The target is a DUF664 domain-containing protein from Kitasatospora griseola, possibly represented here by a single domain. The site is a mostly helical surface where hydrophobic side chains lie among charged ones.

Target sequence: MAITDPKSDLRRYLQDAREAVLWKLDGLPEHDVRRPLTPTGTNLLGLVKHLAGVELLYLGWVFDRHYGEPVAWFRPDLGHMIAETERHAGHADIVRELIDGAVGHRPGAERMPARDDTWWSRYRERVAAAAEQN

Starting binder, a 66-residue miniprotein: MSRRLRRRLRRLLRRVARKLPPPGHSNGSPDDFAAFFSYHGPVPGVDLLSLDEVKEIFRIAAEILQ

Predicted complex (target, then binder):
């Protein structure tokens, strides 16, 4: 039953994560998606490139079952796809915020209060002060 | 419809394959494929996938798996 089908819910979660990942690329120039944001050189393009590779492995399984030879030798299942995509979507959220401060899962769905840069600077000072008390 | 998506994916993979390491290093071994899609830092000027190619892979996947 589609309404009570757990796989339909899981496919919805995966699709939402894919769309969130793609949205994190939106509005950024090529330079910003390529510049490294961690000491190991992680950038937004690299995260999404990795997920594209995992998609091709997953699609290879689909092709093997229905359309011919597999594209890849490793075949993640739906659970793997959700776990991999959600994990790196979280990384993409942080990387995007480091680039230009943008937050949220999709247009109009910010989960943070609307504040100016001065407010956020003072908030960060309070957070840092709390860390110093421990 | 699925045949059209299969043709689109094959064309995309052929374009991407032209960016793979030189012949003799990328004859489809799992290590070459995994290295191609490693998420550790694409090197500027030698990144093998464009932003548009990455977006298209996701779009095709979404169409096939819906």

All structures were modelled, and the effect of each swap on binding was assessed by computation, without measurement. Swaps always refer to the binder, and each mutant was made from, and compared with, the best design so far.

## Mutant 1: p.Ala17Arg

The swap p.Ala17Arg was predicted to improve binding. In the binder's first helix, Ala17 had no steady contact, and arginine only grazed target Tyr67. Elsewhere, binder Leu51 gained a backbone hydrogen bond to target Glu30 and packing on target Val33, so the benefit may have been indirect. Arg17 was carried forward.

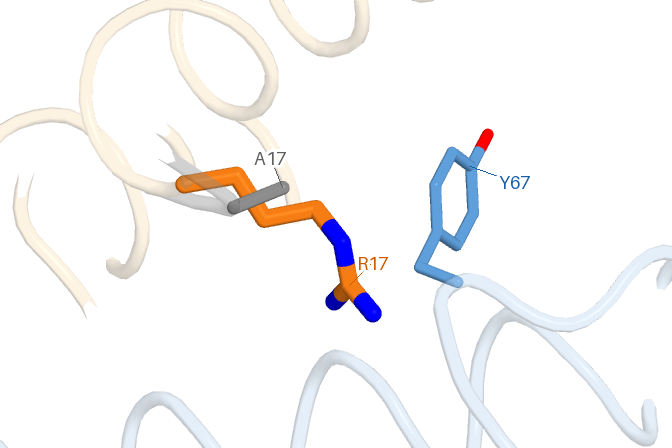
The p.Ala17Arg swap beside target Tyr67, with the old side chain gray, the new one orange and target residues blue. In every panel, a dashed line is a polar contact in that particular model; only those that persist from model to model count as bonds in the text.

## Mutant 2: p.Arg59Glu

With p.Arg59Glu, predicted binding was essentially unchanged. Arginine, in the third helix, had brushed target Leu22, and glutamate packed against it. Charge seemed to matter little here, and the swap was not kept.

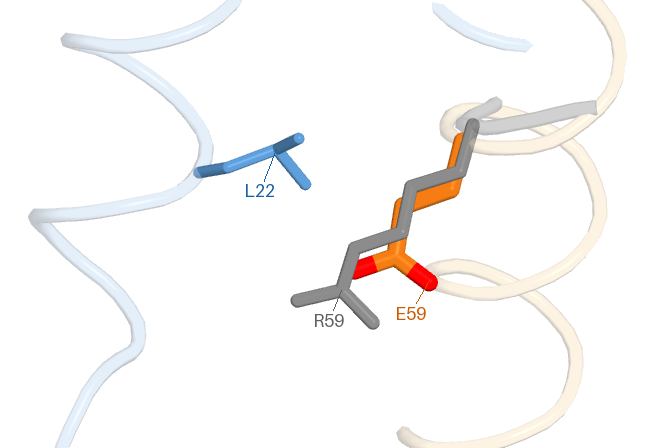
The p.Arg59Glu swap beside target Leu22.

## Mutant 3: p.Val46Asp and p.Ile57Phe

Together, p.Val46Asp and p.Ile57Phe gave a predicted loss. Loop residue 46 traded packing on target Lys49 for a salt bridge with it and a backbone hydrogen bond to target Arg34. In the third helix, phenylalanine met target Ala52 and Leu56, as isoleucine had. These contacts did not explain the loss, and neither swap could be blamed alone.

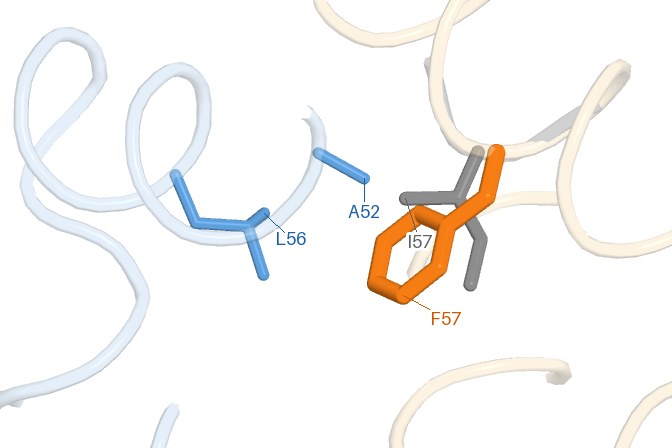
The p.Ile57Phe swap with target Ala52 and Leu56.

## Mutant 4: p.Leu49Phe

The p.Leu49Phe mutant was inferior by the score. Both residues hydrogen-bonded to target Arg34 through the backbone, so the ring added no contact of its own. Its bulk may have suited this loop poorly.

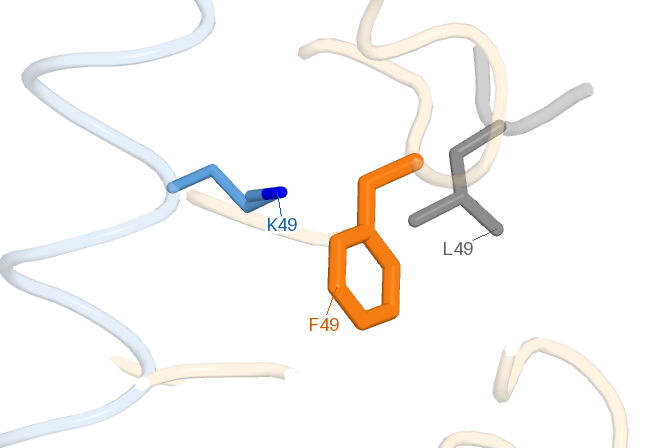
The p.Leu49Phe swap near target Lys49.

## Mutant 5: p.Ala35His and p.Gly41Thr

Combining p.Ala35His with p.Gly41Thr was expected to reduce affinity. Position 35, in the second helix, went from no steady contact to skimming target Lys49, while loop position 41 moved its faint contact from target Thr42 to that same lysine. Losing glycine's flexibility may have cost something, but the swaps were not separated.

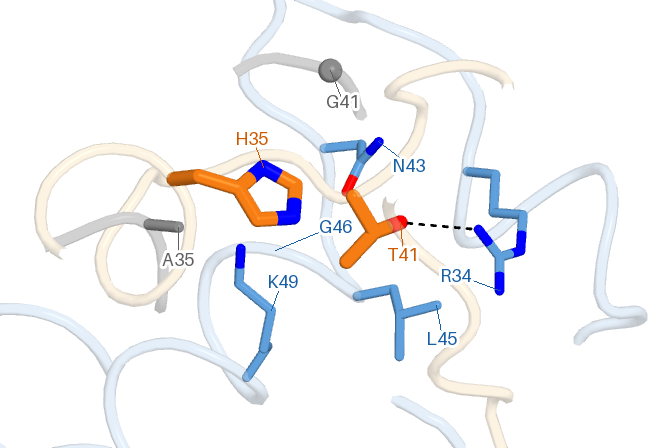
The p.Gly41Thr and p.Ala35His swaps near target Arg34, Asn43 and Lys49, with the old binder laid onto the new pose.

## Mutant 6: p.Leu49Glu

The swap p.Leu49Glu produced a large predicted loss. Leucine had made a backbone hydrogen bond to target Arg34, whereas the mutant could not be placed reliably on the target. An acid might seem a natural partner for arginine, but this loop position apparently tolerated it badly.

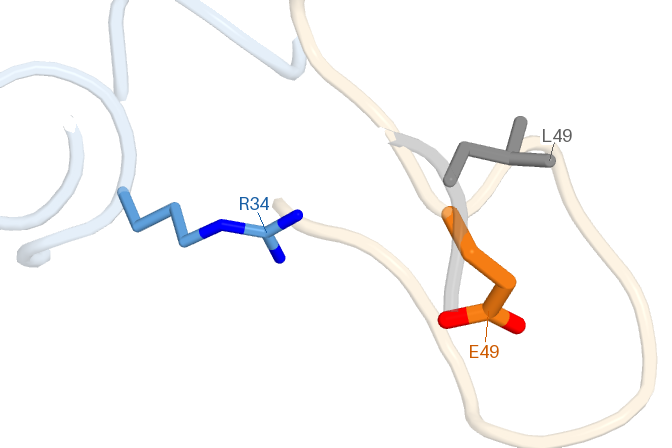
The p.Leu49Glu swap near target Arg34.

## Mutant 7: p.Arg10Trp and p.Leu51His

The pair p.Arg10Trp and p.Leu51His was predicted to impair binding. In the first helix, tryptophan reached target His66 and Tyr67, where arginine had no steady partner. In the third, histidine kept leucine's contacts with target Glu30 and Val33 and added Leu45, but left target Leu25. That lost hydrophobic contact was one possible cause.

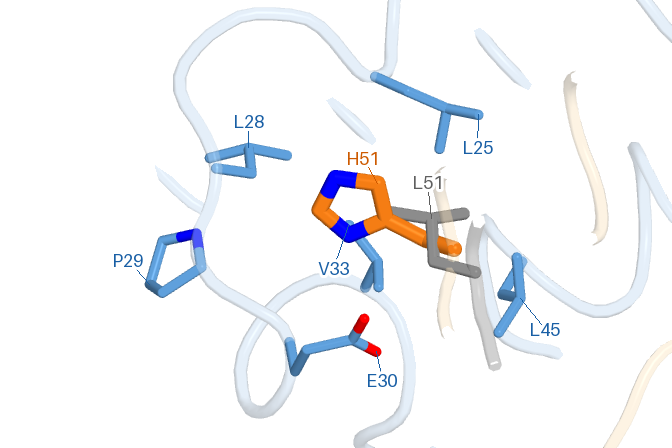
The p.Leu51His swap among target Leu25, Glu30, Val33 and Leu45.

## Mutant 8: p.Leu51Lys and p.Phe58Tyr

Introducing p.Leu51Lys and p.Phe58Tyr, both in the third helix, was expected to enhance affinity. Lysine kept leucine's packing on target Leu25 and Val33 and its backbone bond to Glu30, and added a hydrogen bond to the backbone of target Leu28. Its long carbon chain can stand in for leucine while offering a polar tip.

Tyrosine retained phenylalanine's contacts with target Arg18, Leu22, Leu51, Ala52 and Glu55, and also reached Val21 and Val48. Binder Lys55 gained a salt bridge to target Asp26. Both swaps were carried forward.

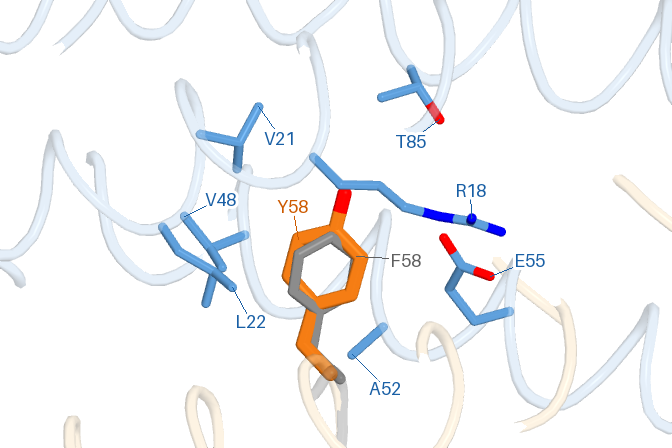
The p.Phe58Tyr swap among target Arg18, Val21, Leu22, Val48, Ala52 and Glu55.

## Mutant 9: p.Asp31Lys and p.Ala62Asp

A large predicted loss followed p.Asp31Lys with p.Ala62Asp. Loop residue Asp31 had no steady contact, while Ala62, in the third helix, had rested on target Arg18. No trustworthy complex emerged. Aspartate may have been crowded or repelled by target Glu19 and Glu55, although it was not tested alone.

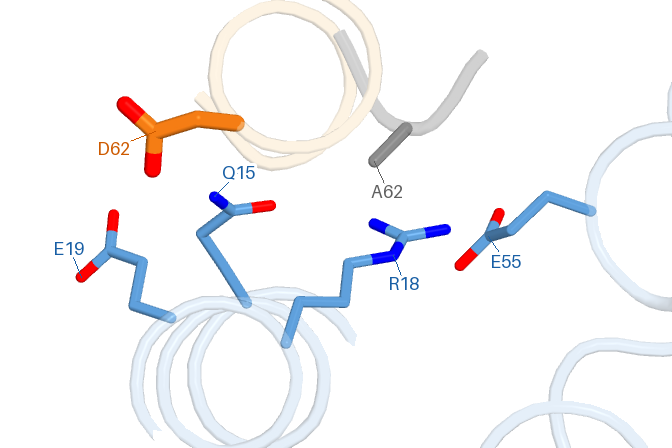
The p.Ala62Asp swap near target Gln15, Arg18, Glu19 and Glu55, with the mutant laid onto the earlier pose.

## Mutant 10: p.Lys55Glu and p.Ala62Asp

Pairing p.Lys55Glu with p.Ala62Asp was predicted to impair binding severely. Binder Lys55 had lain across target Leu22 and Leu25 and paired with Asp26, so glutamate would probably face a like charge. The mutant's placement was again unreliable, and the recurring Asp62 could also have been responsible.

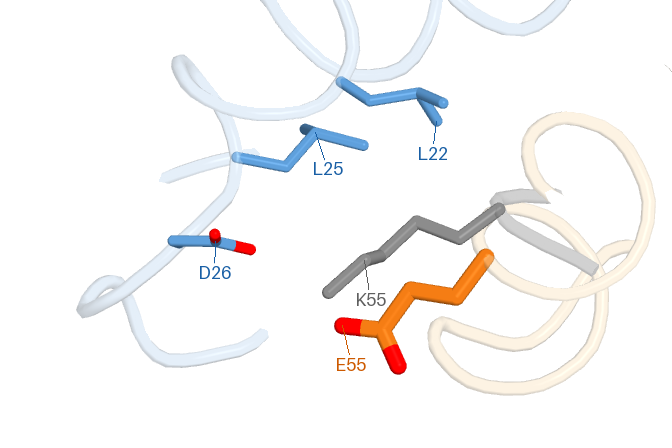
The p.Lys55Glu swap near target Leu22, Leu25 and Asp26, with the mutant laid onto the earlier pose.

## Mutant 11: p.Ile57Asn

The p.Ile57Asn mutant was far inferior by the score. Isoleucine had packed on target Leu56, and with asparagine no dependable binding mode was found. A polar amide may have suited that hydrophobic contact poorly, or weakened the binder's third helix.

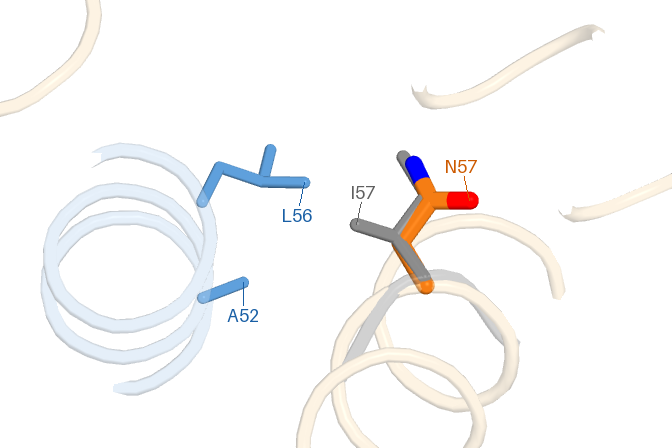
The p.Ile57Asn swap near target Ala52 and Leu56.

## Mutant 12: p.Lys51Tyr

The swap p.Lys51Tyr was expected to reduce affinity. Tyrosine still packed on target Leu25 and Val33 and added Leu45, but it hydrogen-bonded to the backbone of target Leu25 instead of Leu28. The salt bridge from binder Lys55 to target Asp26 also disappeared. A rigid ring seemed to fit less well than a flexible chain.

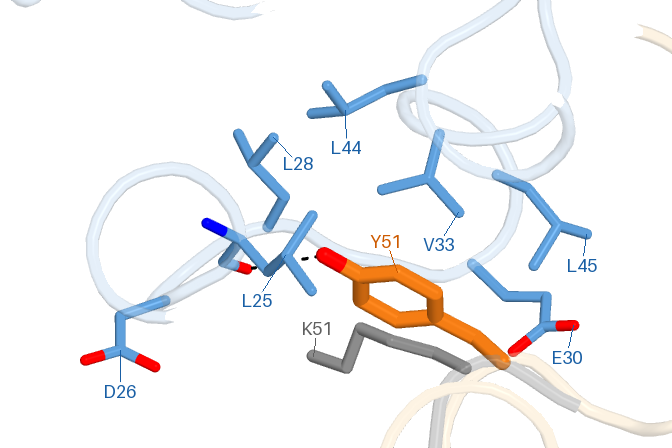
The p.Lys51Tyr swap among target Leu25, Asp26, Leu28, Val33 and Leu45.

## Mutant 13: p.Ser29Ala and p.Phe36Trp

Together, p.Ser29Ala and p.Phe36Trp were neutral by the score. Loop position 29 had no steady contact either way. In the second helix, Phe36 had packed on target Phe63, while tryptophan packed on target Lys49 and made a backbone hydrogen bond to it. The binder shifted and lost contacts with target Trp61 and Val62, perhaps offsetting any benefit. Neither swap was kept.

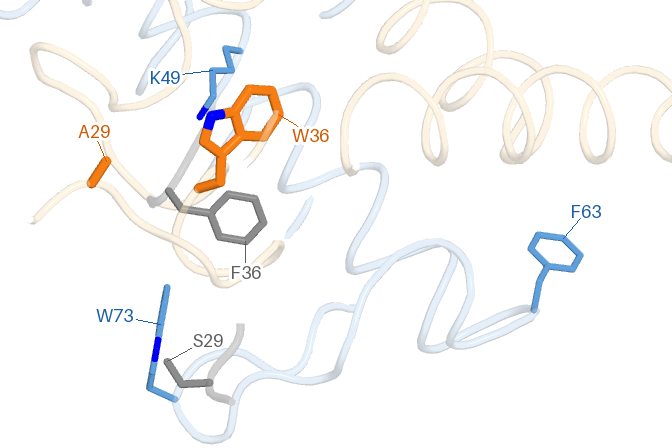
The p.Phe36Trp and p.Ser29Ala swaps with target Lys49, Phe63 and Trp73.

## Mutant 14: p.Leu49Thr and p.Arg59Val

Predicted affinity held steady with p.Leu49Thr and p.Arg59Val. Threonine preserved the backbone bond to target Arg34, and valine, like arginine, only skimmed target Leu22. Position 49 thus appeared to accept a modest, uncharged side chain. The best design so far stayed unchanged.

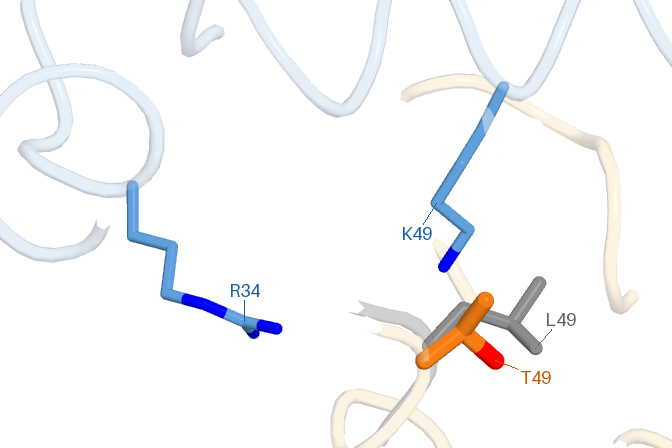
The p.Leu49Thr swap near target Arg34 and Lys49.

## Mutant 15: p.Tyr58Phe

The reversion p.Tyr58Phe gave a predicted loss. Without the hydroxyl, the ring kept most of its partners but lost target Val48 and Glu55. This isolated a contribution from the binder's Tyr58, probably through fuller packing, since no hydrogen bond was evident.

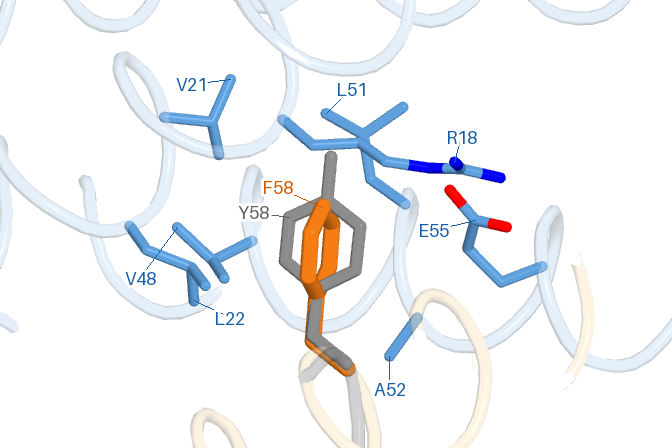
The p.Tyr58Phe swap among target Arg18, Val21, Leu22, Val48, Leu51, Ala52 and Glu55.

## Mutant 16: p.Ala34Ser and p.Ala61Glu

The combination of p.Ala34Ser and p.Ala61Glu was expected to leave affinity about the same. Position 34, in the second helix, remained without a steady partner. In the third, glutamate replaced alanine's faint contacts with packing on target Ala52, Glu55 and Leu56. However, binder Leu9 and Ile57 left target Leu56, suggesting an even trade. Neither swap was retained.

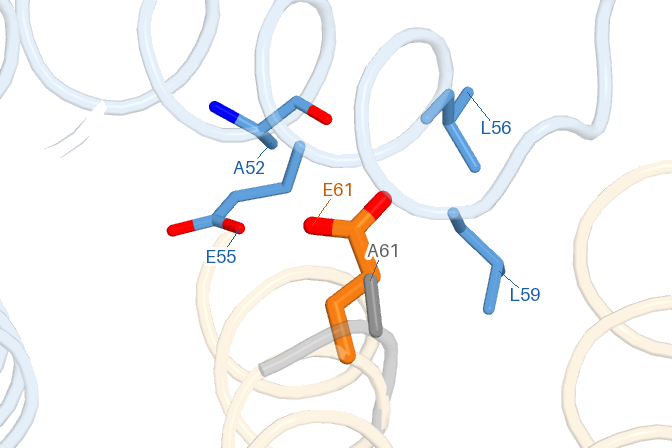
The p.Ala61Glu swap with target Ala52, Glu55, Leu56 and Leu59.

## Mutant 17: p.Tyr39Leu and p.Leu65Asn

The mutant bearing p.Tyr39Leu and p.Leu65Asn was superior by the score. Loop residue Tyr39 had no steady contact in the best design so far, whereas leucine packed on target Leu47 and His50 and made a backbone hydrogen bond to the latter.

Near the end of the third helix, asparagine kept leucine's packing on target Tyr58 and Leu59, and hydrogen-bonded to both the side chain and backbone of target Glu55. An amide plausibly suited this partly polar spot. Binder Phe33 and Ile57 lost contact with target Leu56. Both swaps were carried forward, their separate shares unknown.

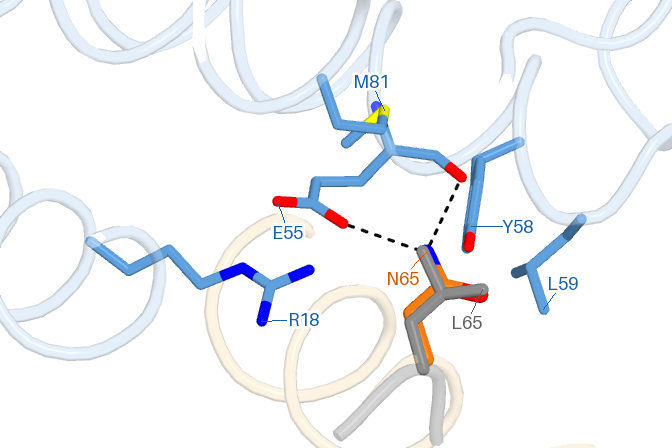
The p.Leu65Asn swap with target Glu55, Tyr58 and Leu59.

## Mutant 18: p.Asp47Asn

The swap p.Asp47Asn brought a predicted gain. This loop residue gave up a salt bridge with target Lys49 for a hydrogen bond to target Arg34, and binder Val46 gained a backbone bond to the same arginine. Anchoring the loop there was apparently worth more than the charge pair. Asn47 was carried forward.

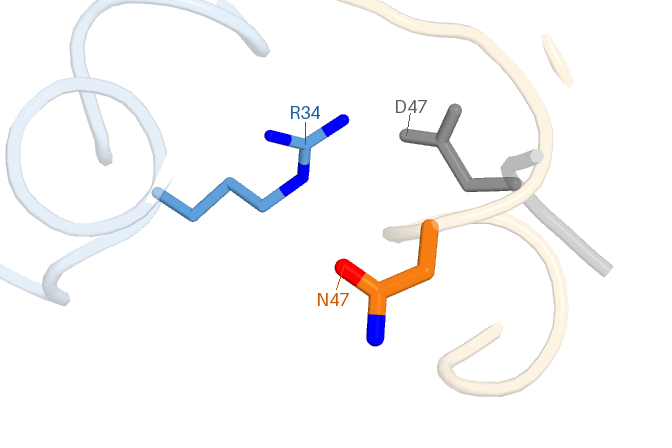
The p.Asp47Asn swap beside target Arg34, with the old binder laid onto the new pose.

## Mutant 19: p.Asn27Ile

The swap p.Asn27Ile was predicted to impair binding. Isoleucine packed on target Phe63, where the loop's asparagine had no steady contact. However, binder Val46 and Asn47 lost their bonds to target Arg34, and binder Phe36 stopped packing on target Lys49. The new contact seemingly came at the expense of better ones.

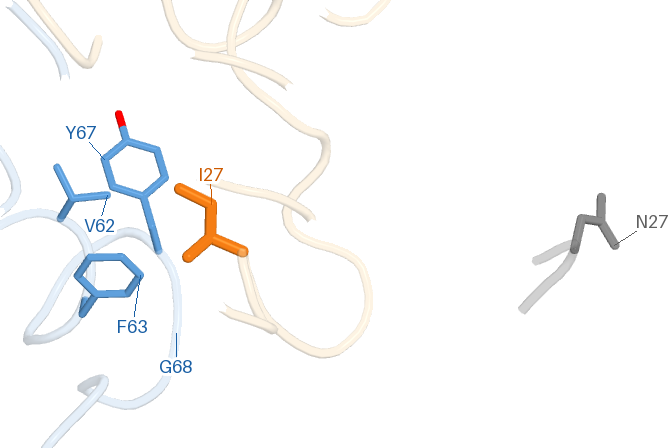
The p.Asn27Ile swap near target Val62, Phe63, Tyr67 and Gly68, with the old binder laid onto the new pose.

## What the predictions favor

The best design overall was mutant 18, which carried p.Ala17Arg, p.Tyr39Leu, p.Asp47Asn, p.Leu51Lys, p.Phe58Tyr and p.Leu65Asn. It was far superior to the start by the score, and its interface was modelled with confidence.

Final sequence: MSRRLRRRLRRLLRRVRRKLPPPGHSNGSPDDFAAFFSLHGPVPGVNLLSKDEVKEIYRIAAEINQ

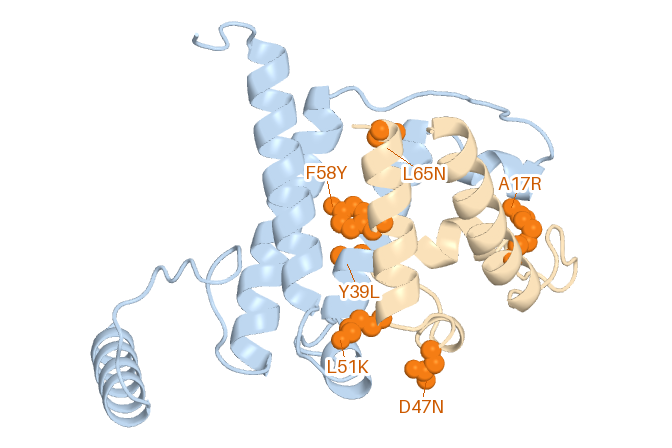
The final complex, with the target pale blue, the binder pale orange and side chains differing from the start as orange spheres.

The predictions favored an interface built around the binder's third helix. It used tyrosine at 58 against target Val21, Leu22, Val48 and Ala52, lysines at 51 and 55 lying over target Leu25 with their tips free for polar bonds, and an amide at 65 beside target Glu55. Hydrophobic binder residues Leu9, Leu13 and Phe37 covered target Leu56, and Leu39 met target Leu47 and His50. In the loop, asparagine at 47 and the backbone at 46 and 49 held target Arg34. Arginine at 17 was preferred to alanine, although its contacts did not show why.

The predictions argued against a ring at binder position 51, a bulky or acidic residue at 49, and asparagine at 57. Acids at 55 and 62 were suspect, though tested only in combinations. Extra contacts were not enough by themselves, especially when they displaced the loop from target Arg34.